The target is the endoribonuclease YoeB: MNKVFTDIAWEDYLYWQTTDKKVLKKIHELIKDIERHGNEGLGKPEPLKYELEGLWSRRITPEHRLIYKFDDENIYILQCRGHYD

The starting design is an 85-residue minibinder: MEDLKREVREAERAYREAKRNGNDRSSVREFRRKIYKLLRVAVDYVIELHRNPSLPRSARRRILELLDQARFLYRLFYEIPFRGR

The predicted pose of the binder on its target:
Amino acid sequence: MNKVFTDIAWEDYLYWQTTDKKVLKKIHELIKDIERHGNEGLGKPEPLKYELEGLWSRRITPEHRLIYKFDDENIYILQCRGHYD
Amino acid sequence: MEDLKREVREAERAYREAKRNGNDRSSVREFRRKIYKLLRVAVDYVIELHRNPSLPRSARRRILELLDQARFLYRLFYEIPFRGR
Repeated sequence: MNKVFTDIAWEDYLYWQTTDKKVLKKIHELIKDIERHGNEGLGKPEPLKYELEGLWSRRITPEHRLIYKFDDENIYILQCRGHYD
Repeated sequence: MEDLKREVREAERAYREAKRNGNDRSSVREFRRKIYKLLRVAVDYVIELHRNPSLPRSARRRILELLDQARFLYRLFYEIPFRGR
């Protein structure tokens, strides 16, 4: 599947590349798991509500979430730094 | 595209109101709410840009401008600490 990063998500990704590569490794693991299992699997997948309804979340760390959506061809990554709450 | 434009304006207004109020807790919460509503609308346009190669150049350019404004507002929010911790 293609990985489509928003500008926000790409900035988050680059932040992790220079700041904490263990977080980056977790992000890669989660993306691979989304490709294999959809909205079930690693990182306590959770549908978002209210303002972000229609998107999904997976836990990267206690402080950070991967927020995403996918279709048959693409995973759209909205952000991978910070906590929706 | 009118919904994206509206949400950018509303997030900008919420930012200005928070600044005017000295970044008090309630104003920052309202800015946060508007930011996430803006991001939710913005992702639909990221998908549209990716999926629709026949989108007119002027519309594509306008959408990209609004998405860049959304990214900028998101980073302003991310940089504002809660004052009433």

The site on YoeB centres on strands bearing V4, L55, K69, D71, N74, Y76 and L78. Around them lie a target helix, where I8 sits among acidic D7, E11 and D12, a loop containing E51 to G54, and the tail from R81 to D85. The binder meets this surface with its second and third helices. Every structure and every statement about binding here comes from prediction, and none from measurement. Each step makes substitutions in the parent, meaning the best design so far, and is judged against it.

The first step makes I47->M and H50->L in the binder's second helix. I47 rests against target K69 and Y76, while H50 touches target V4 and hydrogen-bonds to target N74. Computed binding goes down. M47 keeps the same partners, and L50 meets target V4 and Y76, but its side chain cannot hydrogen-bond. Losing the link to target N74 may be the cost, although the two substitutions are not separated.

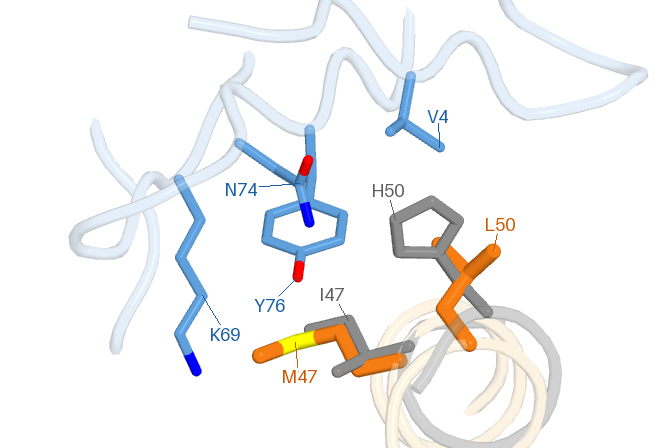
H50->L and I47->M are shown with old side chains in gray, new ones in orange, and target V4, K69, N74 and Y76 in blue. The close-ups each come from a single predicted structure, whose polar contacts are dashed; only those that persist from model to model count as bonds in the text.

The second step, F82->A, shortens a binder loop residue that has no stable contact with YoeB. The variant is a poorer predicted binder. Alanine makes no stable contact either, and the hydrogen bond from binder Y78 to target R81 moves to that residue's backbone. The contacts do not clearly explain the loss.

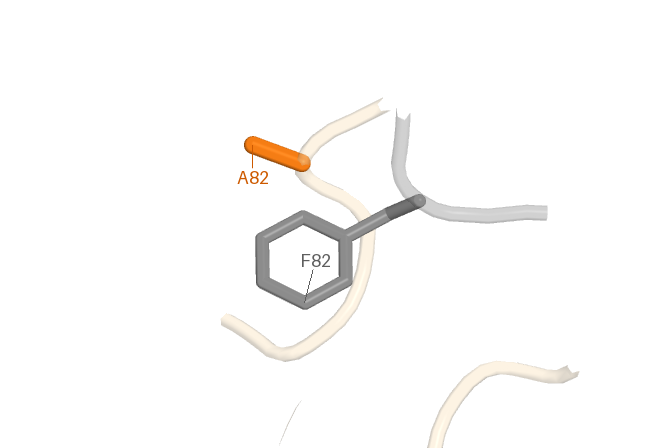
F82->A is shown with no target residue near enough to draw.

The third step combines Y36->L and R40->Y in the second helix with R75->K in the third. Y36 lies against target L52 and Y84. R40 touches target E51, L52 and L55 and hydrogen-bonds to the backbone of target E53. R75 forms salt bridges with target E11 and D12 and a hydrogen bond to the backbone of target I8. Computed binding goes down sharply. The variant cannot be placed reliably on YoeB, so its contacts are unknown; disturbing both helices together may remove too much support.

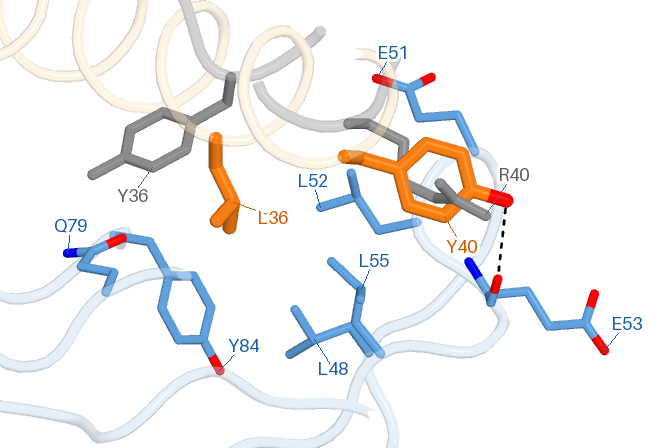
R40->Y and Y36->L are shown near target E51, L52, E53, L55 and Y84.

In the fourth step, R75->F alone replaces the arginine that engages target I8, E11 and D12. This gives a poorer predicted binder. The ring still touches target E11, but the salt bridges and backbone hydrogen bond disappear, as does the bond between binder Y78 and target R81. An uncharged ring is probably a poor match for this acidic patch.

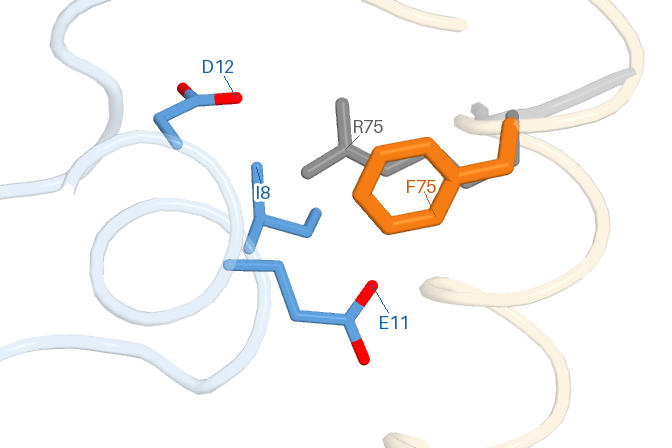
R75->F is shown beside target I8, E11 and D12.

The fifth step makes K37->A, L39->F and I47->L along the second helix. K37 contacts target E51, L39 only grazes target I8, L78 and Q79, and I47 sits on target K69 and Y76. The result is a much poorer predicted binder, with no dependable model of the complex. Phenylalanine might crowd the interface, but none of the three substitutions can be singled out.

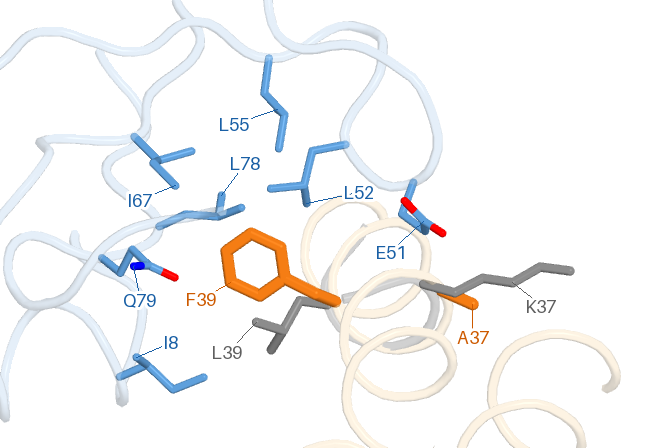
L39->F and K37->A are overlaid on the parent's pose, near target I8, E51, L52, L78 and Q79.

The sixth step tests R75->K by itself, again at the arginine that reaches target I8, E11 and D12. Computed binding goes down. Lysine merely brushes target E11, and binder Y78 loses its hydrogen bond to target R81; new contacts from binder Y36 and L39 do not compensate. Positive charge alone appears insufficient in this parent, perhaps because arginine reaches farther and offers more hydrogen-bond donors.

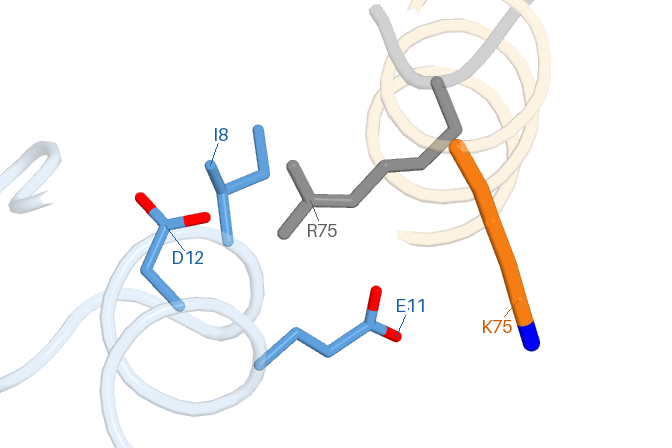
R75->K is shown with target I8, E11 and D12.

The seventh step brings together Y36->I, R40->M and Y78->F. Y36 contacts target L52 and Y84, R40 lies along the target's E51 loop, and Y78, in the third helix, touches and hydrogen-bonds to target R81. Computed binding goes down steeply, and no trustworthy arrangement of the complex emerges. Each substitution removes a polar group, so lost hydrogen bonding is a plausible but unconfirmed cause.

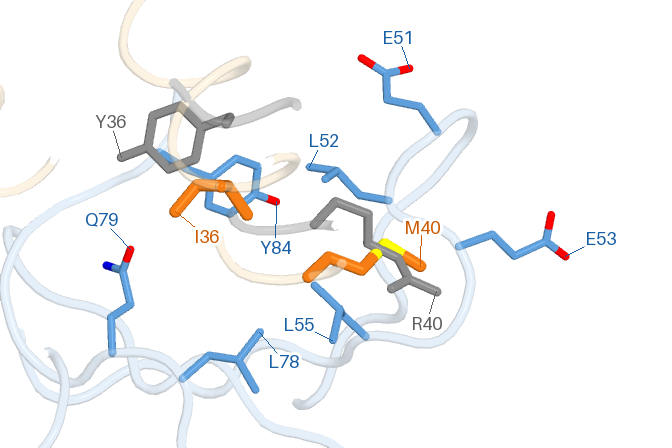
R40->M and Y36->I are shown among target E51, L52, E53, L55 and Y84.

The eighth step pairs Y36->N with Y78->R, replacing the tyrosine against target L52 and Y84 and the one against target R81. The variant is a better predicted binder and becomes the parent, carrying both substitutions forward. N36 still touches target L52 and now hydrogen-bonds to the backbone of target Y84. R78 bonds to the backbone of target R81, despite the nearby like charge. The target's tail seems to suit side chains that can engage its main chain, though the gain belongs to the pair.

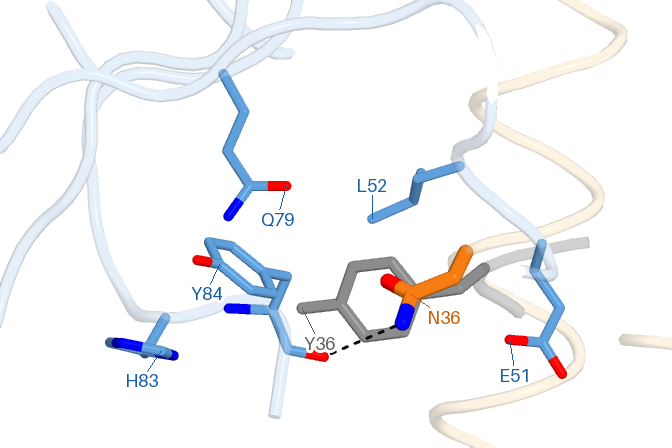
Y36->N is shown with target E51, L52, Q79, H83 and Y84.

The ninth step introduces N36->D, V43->I and D44->S in the second helix. N36 holds the backbone of target Y84, V43 touches target L78, and D44 only just reaches target K69. Computed binding goes down by a wide margin. D36 loses the backbone bond and lies against target E51 and L52, I43 keeps target L78, and S44 has no lasting contact. Binder R32 also loses a bond to the backbone of target H83. Aspartate is a reasonable suspect, since it lacks asparagine's donor group and puts negative charge beside a glutamate, but it is not tested alone.

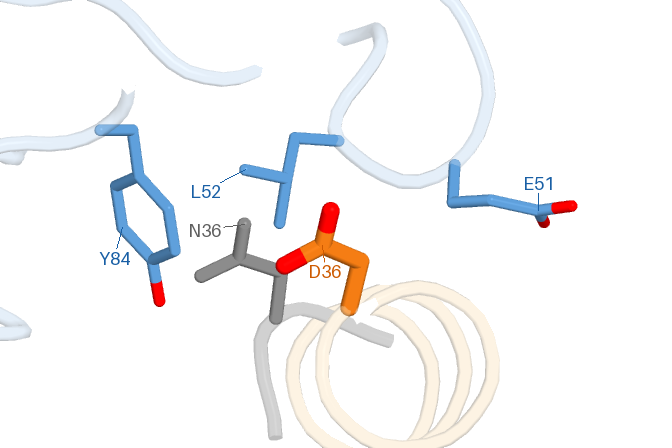
N36->D is shown beside target E51, L52 and Y84.

The tenth step, R32->V, changes a second-helix arginine that hydrogen-bonds to the backbone of target H83 and D85. A poorer predicted binder results. Valine makes no persistent contact with YoeB, which suggests that holding the tail from this position takes a long side chain able to donate hydrogen bonds.

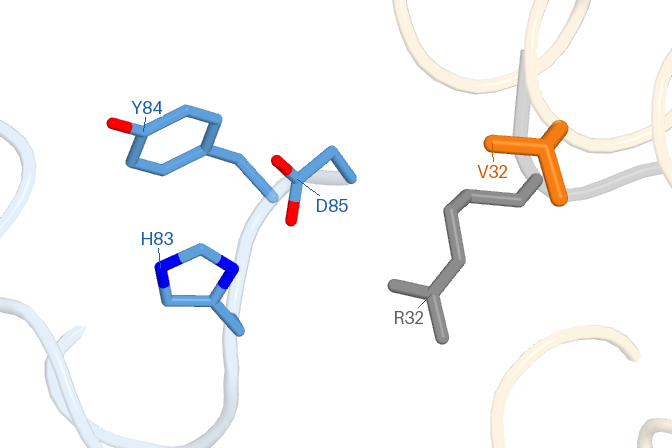
R32->V is shown with target H83, Y84 and D85.

In the eleventh step, Y74->M replaces a third-helix tyrosine resting on target I8. Computed binding goes up, and M74 joins the parent. Methionine keeps that contact, while binder L39 gains target L52 and Q79 and binder R78 gains target I8. Binder R40 and R78 also no longer sit close to the like charges of target K69 and R81. The slimmer, flexible side chain may let the neighbouring residues settle more comfortably.

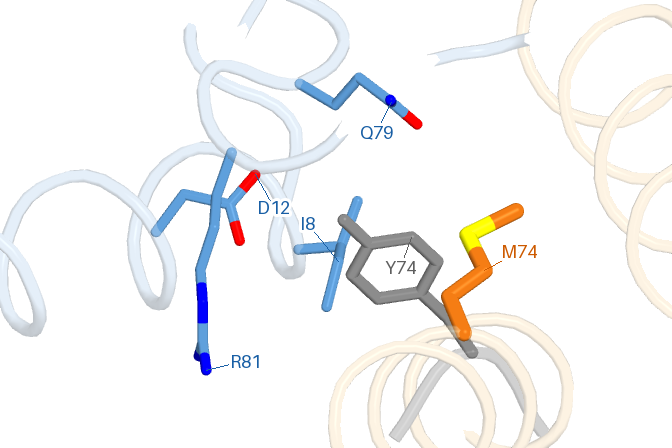
Y74->M is shown near target I8, D12, Q79 and R81.

The twelfth step makes R40->K, V43->L and R75->K. In this parent, R40 spans target E51, L52, E53 and L55, V43 touches target L55 and L78, and R75 forms a salt bridge with target E11. Computed binding is essentially unchanged, and the parent stays. K40 keeps only target L55 and K75 has no regular partner, whereas L43 adds target K69. Extra packing might offset the lost polar contacts, or R75 may matter less here than in the starting design; the contacts do not settle this.

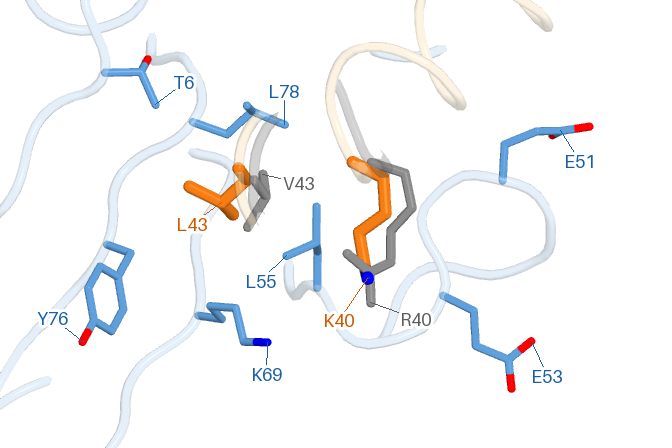
R40->K and V43->L are shown among target E51, E53, L55, K69 and L78.

The thirteenth step combines K37->H, R71->M and M74->V. K37 touches target E51 and M74 touches target I8, while R71, in the third helix, lies across target D7, I8 and E11 and forms a salt bridge with that glutamate. The variant is a poorer predicted binder. H37 and V74 keep their partners, but M71 retains only target D7 and I8. Binder L39 loses target L52 and Q79, and binder V46 loses target T6. Looser packing across both helices may be responsible.

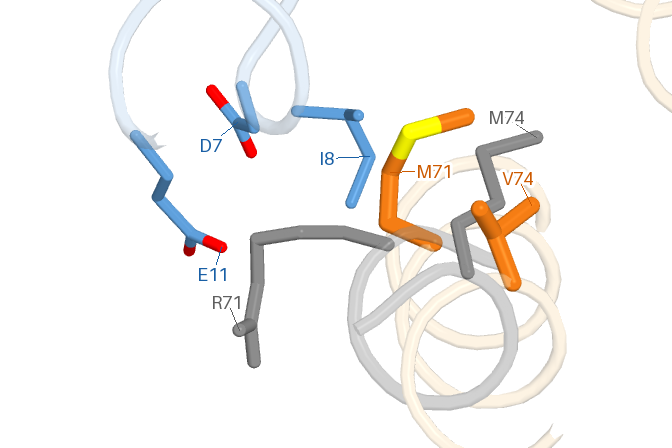
R71->M and M74->V are shown against target D7, I8 and E11.

The fourteenth step pairs V43->M with H50->L. V43 sits on target L55 and L78, and H50 touches target Y76 while hydrogen-bonding to target N74. Computed binding goes down. M43 meets target Y76 and L78, L50 touches only target V4, and binder L39, R40 and V46 lose some packing. Both variants containing H50->L give up the bond to target N74 and fare worse, which suggests that it is useful without isolating its effect.

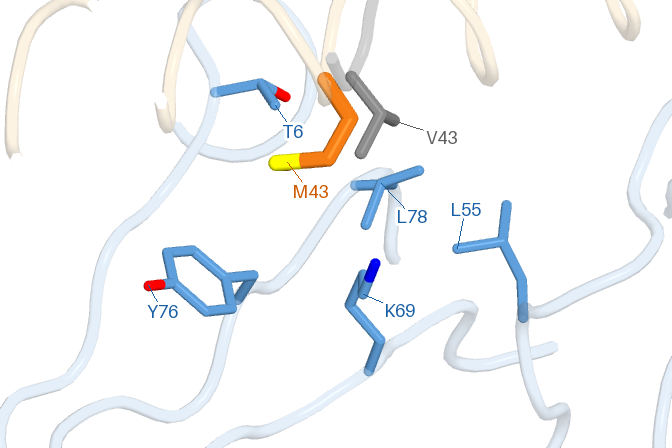
V43->M is shown with target T6, L55, K69, Y76 and L78.

The fifteenth step makes K37->L, at the contact with target E51, and I47->R, at the contact with target K69 and Y76. This yields a far poorer predicted binder. L37 keeps its partner, and R47 stays on target Y76 and gains a salt bridge with target D71. However, binder R33 loses its salt bridge with target E51, and binder R40 leaves target L55 and shifts its backbone bond from target E53 to E51. The new charge pair apparently cannot repay a disturbed hold on the loop.

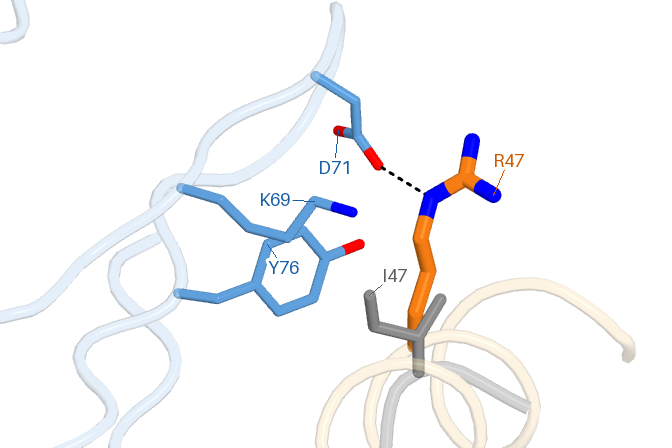
I47->R is shown beside target K69, D71 and Y76.

The sixteenth step introduces V43->M, R51->K and R71->L. V43 touches target L55 and L78, R51 in the second helix forms a salt bridge with target D71, and R71 covers target D7, I8 and E11. Computed binding goes up, and all three substitutions are kept. M43 spreads over target T6, Y76 and L78, K51 preserves the salt bridge, and L71 keeps arginine's packing partners without its bridge to target E11. Broader nonpolar packing may explain the gain. Since V43->M also appears in a poorer variant, any benefit from it seems to depend on the accompanying substitutions.

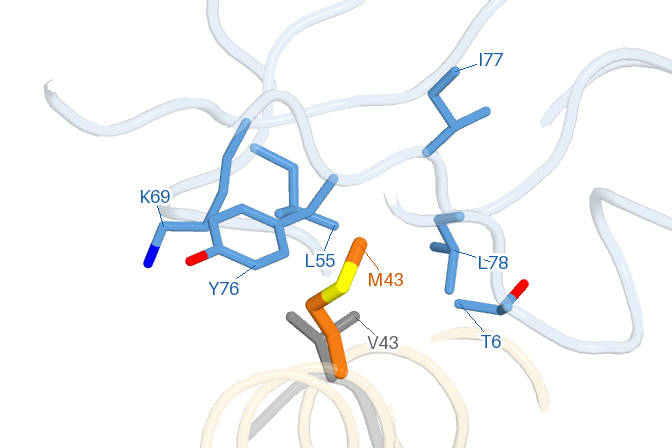
V43->M is shown among target T6, L55, K69, Y76, I77 and L78.

This variant is the best design overall and a far better predicted binder than the start, with a confidently modelled interface. It carries Y36->N, V43->M, R51->K, R71->L, Y74->M and Y78->R.

Its sequence is: MEDLKREVREAERAYREAKRNGNDRSSVREFRRKINKLLRVAMDYVIELHKNPSLPRSARRRILELLDQALFLMRLFREIPFRGR

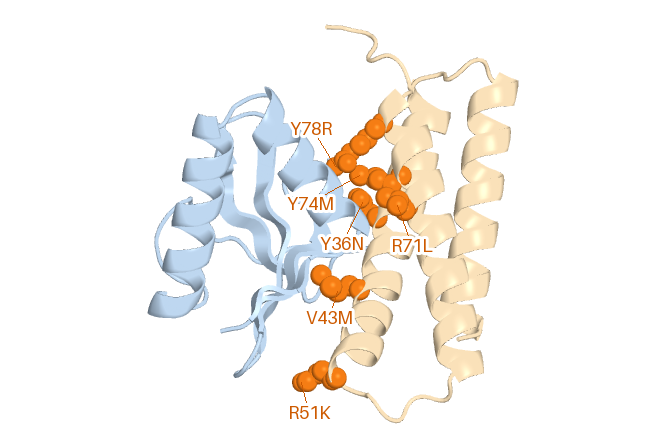
The whole complex is shown with YoeB in pale blue, the binder in pale orange, and side chains that differ from the start as orange spheres.

Against YoeB, the predictions favor a nonpolar centre bordered by well-placed polar groups. Binder L39, M43, V46 and I47 cover the target surface around T6, I8, Y76 and L78, while binder L71 and M74 supply aliphatic packing on target I8. The target's tail is best met by hydrogen-bond donors that reach its backbone, here binder R32, N36 and R78. Along the other edges, binder R33, K37 and R40 line the target's E51 loop, H50 bonds to target N74, and basic K51 and R75 pair with target D71 and E11.

Single substitutions give the clearest support for arginine at binder position 32, methionine over tyrosine at 74 and, in the starting design, arginine at 75 and phenylalanine at 82. With less certainty, because the changes come in groups, the predictions disfavor aspartate at 36, arginine at 47, leucine at 50, and replacing both 36 and 40 with hydrophobic residues. Overall, they favor preserving backbone hydrogen bonds and close packing over adding a salt bridge at their expense.